Editing a nanobody against a bacterial nucleotidyl transferase domain protein

The target is a bacterial polymerase nucleotidyl transferase domain-containing protein: MTTISPKVEVSRDEIAAFCQRWQITEFALFGSILRDDFRPDSDVDVLVSFAPEAKWSLWDIIKMKEELKTKFSREVDFVEKECLRNPFRRYEILSTKQVIYAAQ

The starting nanobody, numbered sequentially along its chain, is the first reference: QVQLVQSGGGLVQAGGSLRLSCAASVRLSGIHRNGWYRQAPGKQRELVADILAAFIKIYADSGKGRFTISRDNAKNTVYLQMNRLKPEDTAVYYCHARYGPRGSGDAWGQGTQVTVSS

A model of the two together, with the target as the first chain:
Amino acid sequence: MTTISPKVEVSRDEIAAFCQRWQITEFALFGSILRDDFRPDSDVDVLVSFAPEAKWSLWDIIKMKEELKTKFSREVDFVEKECLRNPFRRYEILSTKQVIYAAQ
Amino acid sequence: QVQLVQSGGGLVQAGGSLRLSCAASVRLSGIHRNGWYRQAPGKQRELVADILAAFIKIYADSGKGRFTISRDNAKNTVYLQMNRLKPEDTAVYYCHARYGPRGSGDAWGQGTQVTVSS
């Protein structure tokens, strides 16, 4: 079903380069993008884990979101794994995510 | 238990095209992600292309611009169209699926040899 959104084709190597540049050790997609009920106006839900030494400001996070917005041609809901505090939400996201990039 | 049956490989001259097919025994539901991987002799299995449920397609650079992944939900079949084939594309190609409410279902096809002669 190609109801309206532009076709999204993403380079895995560009995602890997993005992750390496921002010290992301795991990059995953979750939410409706993984199911047939994804809507044309839905955001892309992204879950990331940073290397322990990464020290990113709020402005750095905004830059990351803008780069991903360009790659996915739509808004990105950027979620940091270590900031998931609610155990039920955390369990749901971690048990349903699809990893796109993982560092060695 | 989901079974994936592959077809469409073979021998082709450089510059030629092949279309690989991967048919699932039942319609996949819930979370589903389908991918094509390849393994050349002496090398590790590598991703060629993924397609997530809706319409997100992810390609490795090795086949960028030459390979297209697609899915026909009515036939429970995923395709890999490979154009402008090079001898470096010679490998065994495997399809892979993840499925189910948690995306924990996991199946691999049997493998299909693709040989590109110069």
């Amino acid at each position: 079903m190609t109801t309206i959104s532009p076709k999204v084709e993403v380079s895995r190597d560009e995602i890997a380069a993005f992750c390496q540049r921002w010290q992301i050790t795991e990059f995953a997609l979750f939410g409706s993008i993984l199911r047939d009920d994804f809507r044309p106006d839905s955001d892309v839900d992204v879950l990331v884990s940073f290397a322990p030494e990464a020290k990113w400001s709020l402005w750095d996070i905004i830059k990351m979101k803008e780069e991903l917005k360009t790659k996915f041609s739509r808004e990105v809901d950027f979620v940091e794994k270590e900031c998931l505090r609610n155990p039920f939400r955390r369990y749901e996201i971690l048990s349903t995510k699809q990893v796109i990039y993982a560092a060695q | 238990q989901v079974q994936l049956v592959q077809s469409g490989g073979g021998l082709v001259q450089a510059g030629g095209s092949l279309r690989l097919s991967c048919a699932a025994s039942v319609r996949l539901s819930g979370i589903h992600r389908n991918g094509w991987y390849r393994q050349a002799p002496g090398k590790q299995r590598e991703l060629v292309a993924d397609i997530l449920a809706a319409f997100i397609k992810i390609y490795a650079d090795s086949g960028k611009g030459r390979f297209t992944i697609s899915r026909d939900n009515a036939k429970n079949t995923v395709y890999l169209q490979m154009n402008r084939l090079k001898p470096e594309d010679t490998a065994v190609y495997y399809c892979h699926a993840r499925y189910g409410p948690r995306g924990s279902g996991d199946a691999w096809g049997q493998g299909t040899q693709v040989t590109v002669s110069s």

Nothing here was measured; every structure and outcome is a computed prediction.

G30R, K57S, I58T and R102N alter a binder whose Gly30 grazes target Leu34 and Arg35, Lys57 pairs backbones with Val8 and Val10, Ile58 meets Arg12 and Ile100, and Arg102 salt-bridges Glu92. Does the variant hold on as well as before? No, it is predicted to hold far less well. No reliable pose emerges, leaving the cause open.

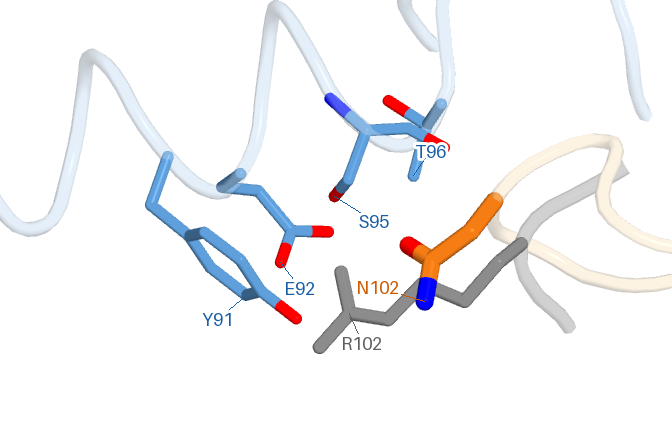
R102N overlaid on the reference pose near Glu92 and Ser95, with the old side chain gray, the new orange and target residues blue. These views use one predicted model apiece and draw its polar contacts as dashes; only those that persist from model to model count as bonds in the text.

I31N, L52D, F55L and G103E replace binder Ile31 and Leu52, both against target Leu34, Phe55, against Val8 and Phe38, and Gly103, near Gln98. How does this variant bind? Far more weakly than the reference, by prediction. Its placement is uncertain, but polar groups probably suit the greasy Leu34 poorly.

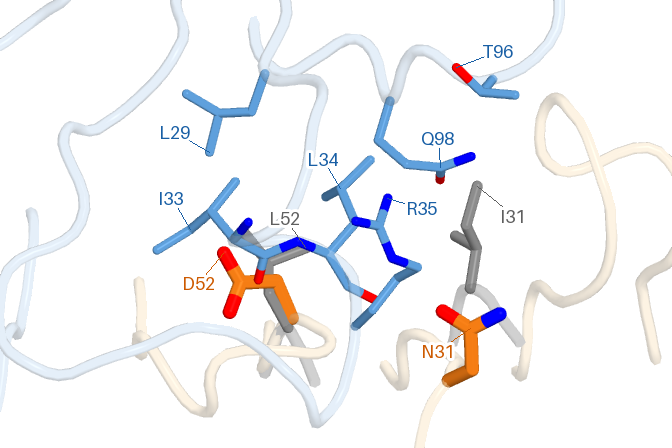
I31N and L52D overlaid near target Leu34, Thr96 and Gln98.

G30A adds a methyl where the binder brushes target Leu34 and Arg35. Does it weaken binding? Yes, it is predicted to. There is no dependable pose to explain why, though the loop may need glycine's backbone freedom.

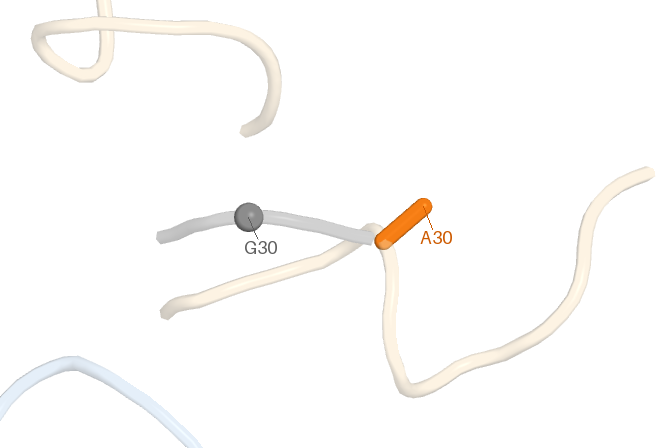
G30A overlaid on the reference pose, with no target residue near enough to draw.

A53N and F55Y change binder Ala53, against target Leu34 and Arg35, and Phe55, against Ser5, Val8, Phe38 and Arg74. Is the result a stronger or weaker binder? Much weaker, as computed. The pose is unresolved; either larger, more polar side chain might crowd its site.

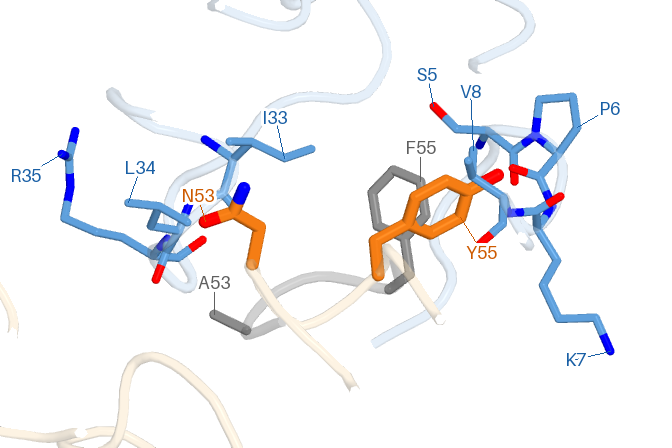
F55Y and A53N overlaid near target Val8, Leu34 and Arg35.

F55V alone removes that binder ring from target Ser5, Val8, Phe38 and Arg74. Should it go into affinity maturation? Not by itself; it undermines predicted binding. Valine keeps Phe38 and gains a backbone hydrogen bond to Val8, but the other packing goes, as does binder Arg27's salt bridge to target Asp36. The losses apparently outweigh the gain.

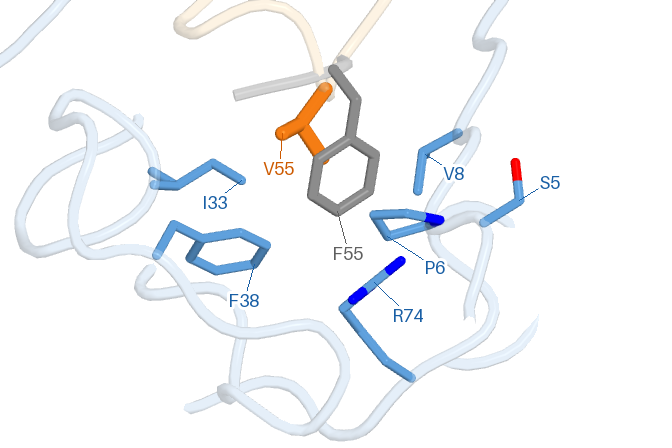
F55V beside target Ser5, Val8, Phe38 and Arg74.

I31L, A54V, I58F and Y59R change binder Ile31, on target Leu34, Thr96 and Gln98; Ala54, without a steady partner; Ile58, on Arg12 and Ile100; and Tyr59, on Glu9. Are they tolerated without loss of affinity? No, much predicted affinity is lost. With no trustworthy pose, no single edit can be blamed.

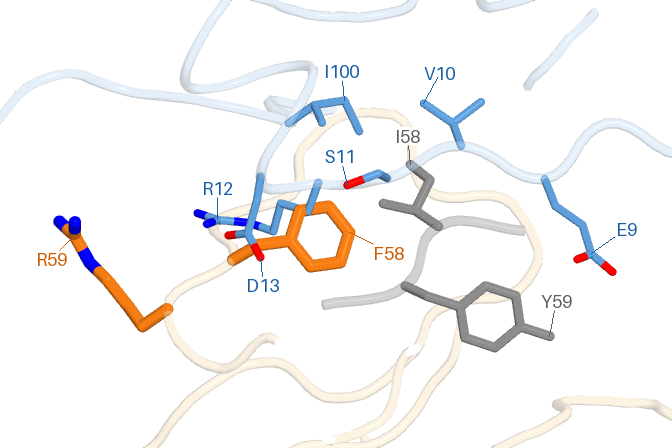
Y59R and I58F overlaid near target Glu9, Arg12 and Ile100.

A53G with F55V trims the binder's methyl beside target Leu34 and Arg35 and its ring beside Val8 and Phe38. Does this variant hold on as well as before? Yes, and better in the prediction, so it becomes the reference. Val55 now touches target Lys7, Val8, Ile33 and Phe38 and pairs backbones with Val8, while binder Ile56 reaches Leu29. Since F55V alone hurt, glycine makes the difference here, perhaps by letting the loop settle closer.

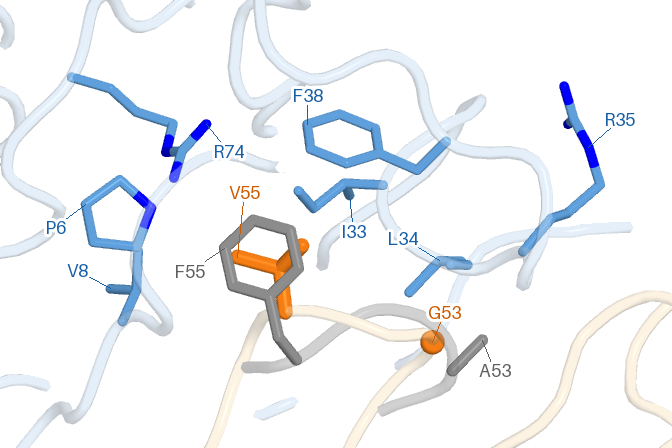
F55V and A53G beside target Val8, Ile33, Leu34 and Phe38.

R33N, L52F, R102F and G103R replace binder Arg33, hydrogen-bonded to target Gln98 and Val99; Leu52, on Leu34 and Ile100; Arg102, bonded to Ser95; and Gly103, near Gln98. How does the variant compare? It is modelled as binding far more weakly. Phe52, Phe102 and Arg103 all find packing, but those hydrogen bonds vanish and binder Ile31 loses its contacts. Bulk seems a poor substitute for them.

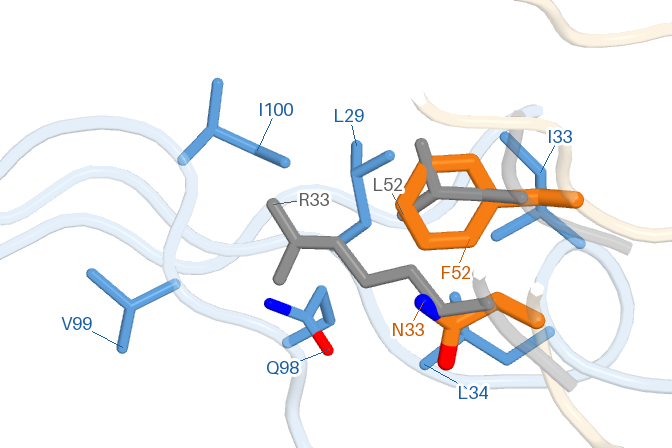
L52F and R33N beside target Leu34, Gln98 and Val99.

L52M, G53D, I56V and G103Y alter binder Leu52 and Gly53, by target Leu34; Ile56, among Val8, Leu29, Ile33 and Phe72; and Gly103, by Gln98. Do they weaken binding? Yes, severely in the prediction, with no credible pose. Asp53 might repel target Asp36, and Val56 might underfill its hydrophobic site.

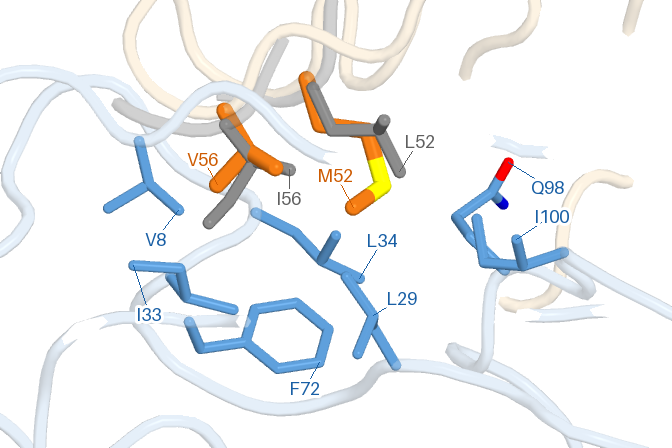
L52M and I56V overlaid near target Leu29, Ile33, Leu34 and Phe72.

K57I replaces a binder lysine lying against target Lys7 and Glu9. Would you call the result stronger or weaker? Stronger, by prediction, and it becomes the reference. Ile57 keeps both contacts and the backbone bonds to target Val8 and Val10, while binder Tyr59 gains packing against Val10 and Ser11. Removing a positive charge beside Lys7 probably helps, as may isoleucine's preference for an extended strand.

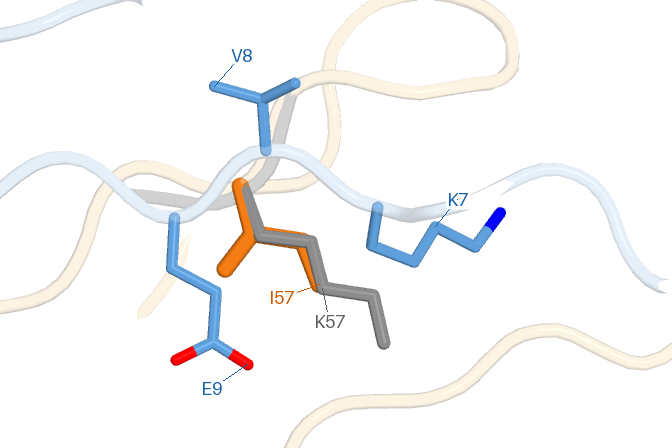
K57I beside target Lys7, Val8 and Glu9.

L52I, G53N, Y59S and R102L change binder Leu52 and Gly53, by target Leu34; Tyr59, along Glu9 to Ser11; and Arg102, bonded to Glu92 and Ser95. Should they go into affinity maturation? No; predicted binding falls sharply. The pose is uncertain, though serine could hardly replace the tyrosine ring's packing.

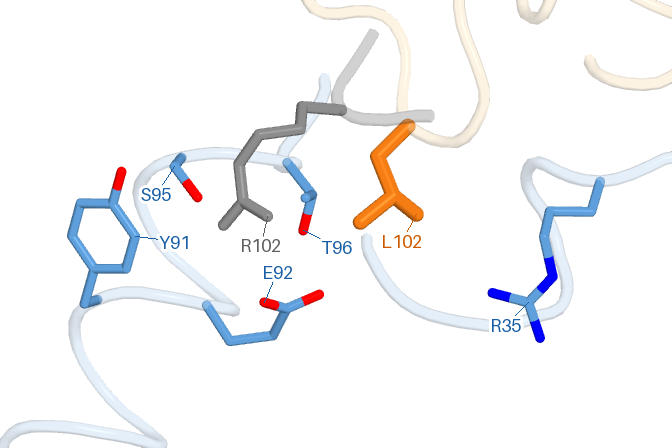
R102L overlaid near target Tyr91, Glu92 and Ser95.

H32Q, I56L, I58L and G105E alter binder His32, backbone-bonded to target Leu34; Ile56, on Val8, Ile33 and Phe72; Ile58, on Val10, Arg12 and Ile100; and Gly105, without steady contact. Are they tolerated? Yes, and predicted affinity even improves, making this the reference. Leu56 meets target Val8, Val10 and Ile33, and Leu58 meets Val10 and Ile100, while Gln32 only skims Leu34 and Glu105 stays free. The leucines may fit better around Val10, but several contacts disappear and no edit is isolated.

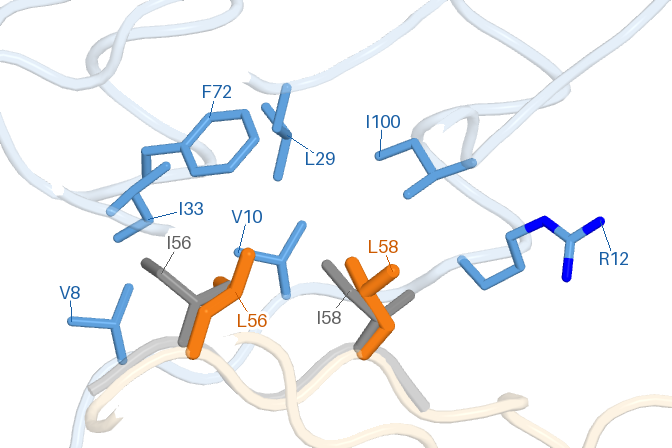
I56L and I58L beside target Val8, Val10, Ile33 and Ile100.

R33V and I57V replace binder Arg33, hydrogen-bonded to target Gln98 and Val99, and Ile57, against Glu9. Does the variant hold on as well as before? No, its predicted hold is weaker. Val57 keeps the same contacts, but Val33 merely rests against Gln98, and binder Ile31 leaves target Thr96 and Gln98. Losing arginine's long, hydrogen-bonding side chain is the likelier cause.

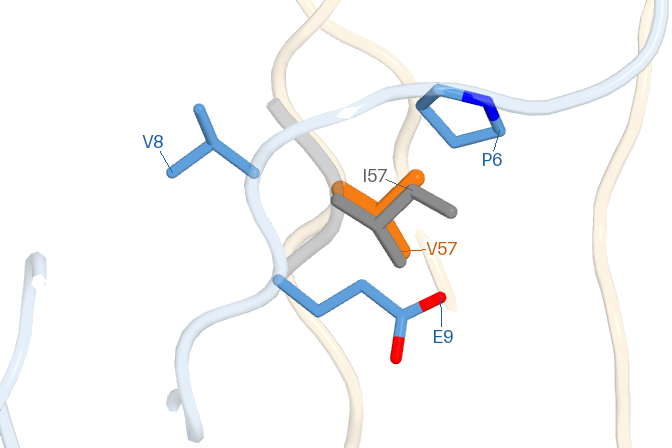
I57V beside target Pro6, Val8 and Glu9.

L56Y, Y59F, P101L and R102Y change binder Leu56 and Tyr59, both on target Val10; Pro101, grazing Thr96; and Arg102, bonded to Ser95. How does this variant bind? Far more weakly than the reference, as computed. No pose is convincing; tyrosine may be too large for Leu56's place.

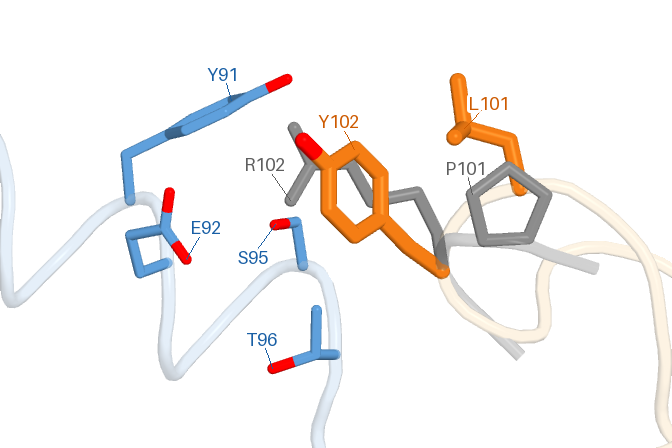
R102Y and P101L overlaid near target Tyr91, Ser95 and Thr96.

G53V and I57L replace binder Gly53, skimming target Ile33 to Arg35, and Ile57, against Glu9. Do they weaken binding? Yes, greatly in the prediction. Leu57 preserves the old contacts and Val53 presses against target Leu34, Arg35 and Asp36, yet binder Ile31 and Gly103 lose hold of Gln98. Bulk at 53 may shift the binder away from that patch.

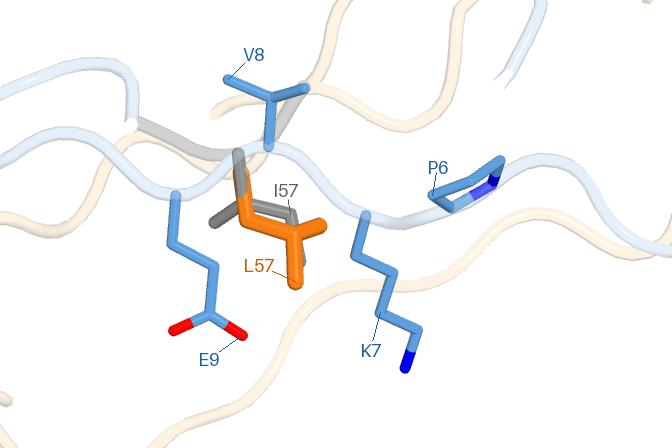
I57L beside target Lys7, Val8 and Glu9.

L56N and Y59N put amides where the binder covers target Val8 through Ser11 and Ile33. Is the result stronger or weaker? Far weaker, by prediction, with no settled pose. Short polar side chains probably cannot supply the nonpolar packing around Val10.

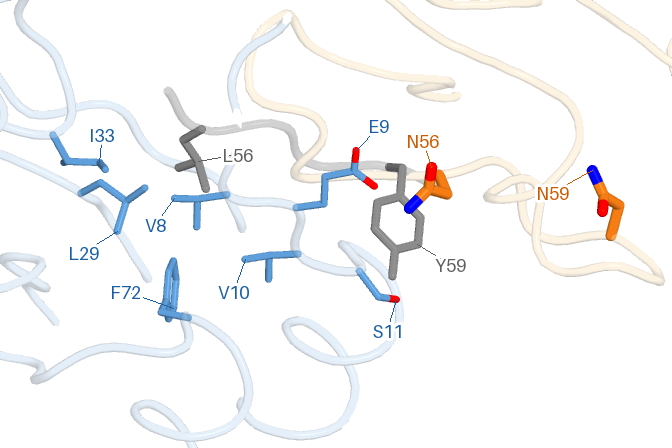
Y59N and L56N overlaid near target Val8, Val10 and Ile33.

R33Y, I51T, G53A and I57V alter binder Arg33, bonded to target Gln98 and Val99; Ile51, without steady contact; Gly53, near Leu34; and Ile57, on Glu9. Do they belong in affinity maturation? No; they badly undermine predicted binding. No reliable pose shows why, though the result echoes earlier losses involving 33 and 53.

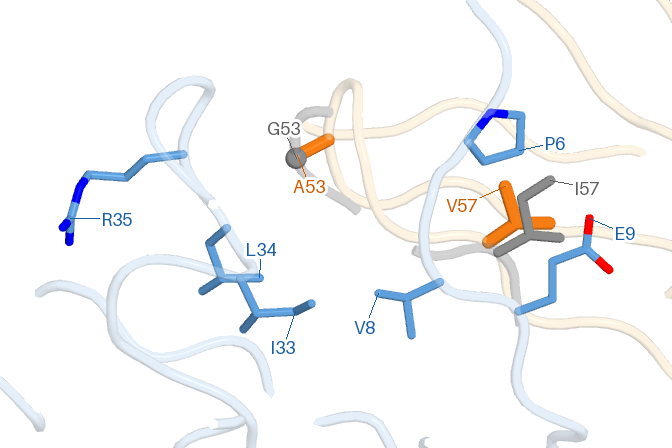
I57V and G53A beside target Val8, Glu9 and Leu34.

I57Y and R102L replace binder Ile57, on target Glu9, and Arg102, hydrogen-bonded to Ser95. Are they tolerated? Yes, with predicted affinity about unchanged, and the reference stays. Tyr57 keeps the backbone pairing and adds target Lys7, while Leu102 only brushes Ser95, Thr96 and Gln98. Both edits may be neutral, or their effects may cancel.

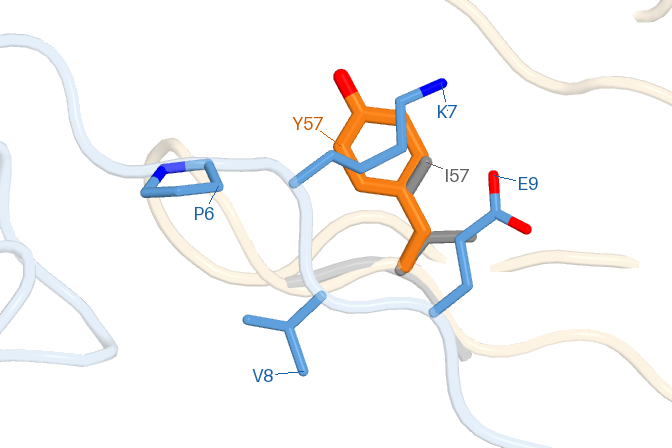
I57Y beside target Lys7, Val8 and Glu9.

R33A, A54G, L56T and I57A shrink binder Arg33, bonded to target Gln98 and Val99; Ala54, near Asp36; Leu56, on Val8, Val10 and Ile33; and Ile57, on Glu9. Does the variant still hold on as well? No, its predicted hold is far weaker. The pose is undetermined, but losing hydrogen bonds and packing together is a plausible cause.

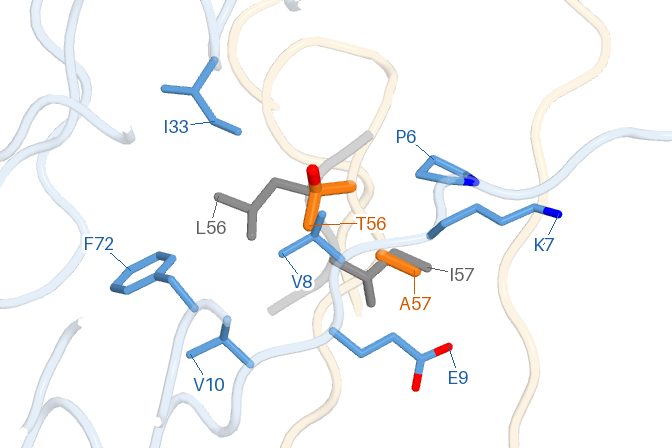
L56T and I57A overlaid near target Val8, Glu9, Val10 and Ile33.

The best design carries H32Q, A53G, F55V, I56L, K57I, I58L and G105E, and is predicted to bind far better than the start, with a confidently modelled interface: QVQLVQSGGGLVQAGGSLRLSCAASVRLSGIQRNGWYRQAPGKQRELVADILGAVLILYADSGKGRFTISRDNAKNTVYLQMNRLKPEDTAVYYCHARYGPRGSEDAWGQGTQVTVSS

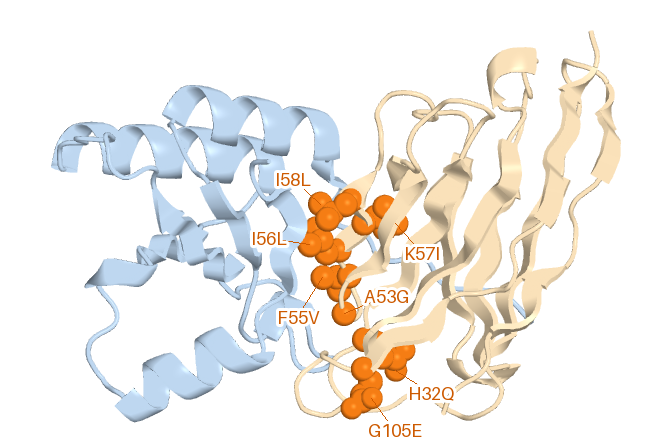
The final complex, with the target pale blue, the binder pale orange and side chains that differ from the start as orange spheres.

The predictions favor a binder whose CDR2 runs alongside target residues 8 to 12, pairing backbones through binder positions 55, 57 and 59. Along that stretch they favor medium-sized hydrophobic side chains, such as leucine, at 56 and 58, covering target Val8, Val10, Ile33 and Ile100. Isoleucine beats lysine at 57, beside target Lys7, and Tyr59 lies along the strand, though it was never edited alone. Valine at 55, against target Phe38, pays off together with glycine at 53.

Around this core, the favored design keeps binder Leu52 on target Leu34, Ile31 on Thr96 and Gln98, and Arg33 hydrogen-bonded to Gln98 and the Val99 backbone; binder Arg102 looks more negotiable. The predictions argue against alanine at binder position 30 and, less directly because those edits came in groups, against bulk at 53, polar residues at 56 and the loss of Arg33.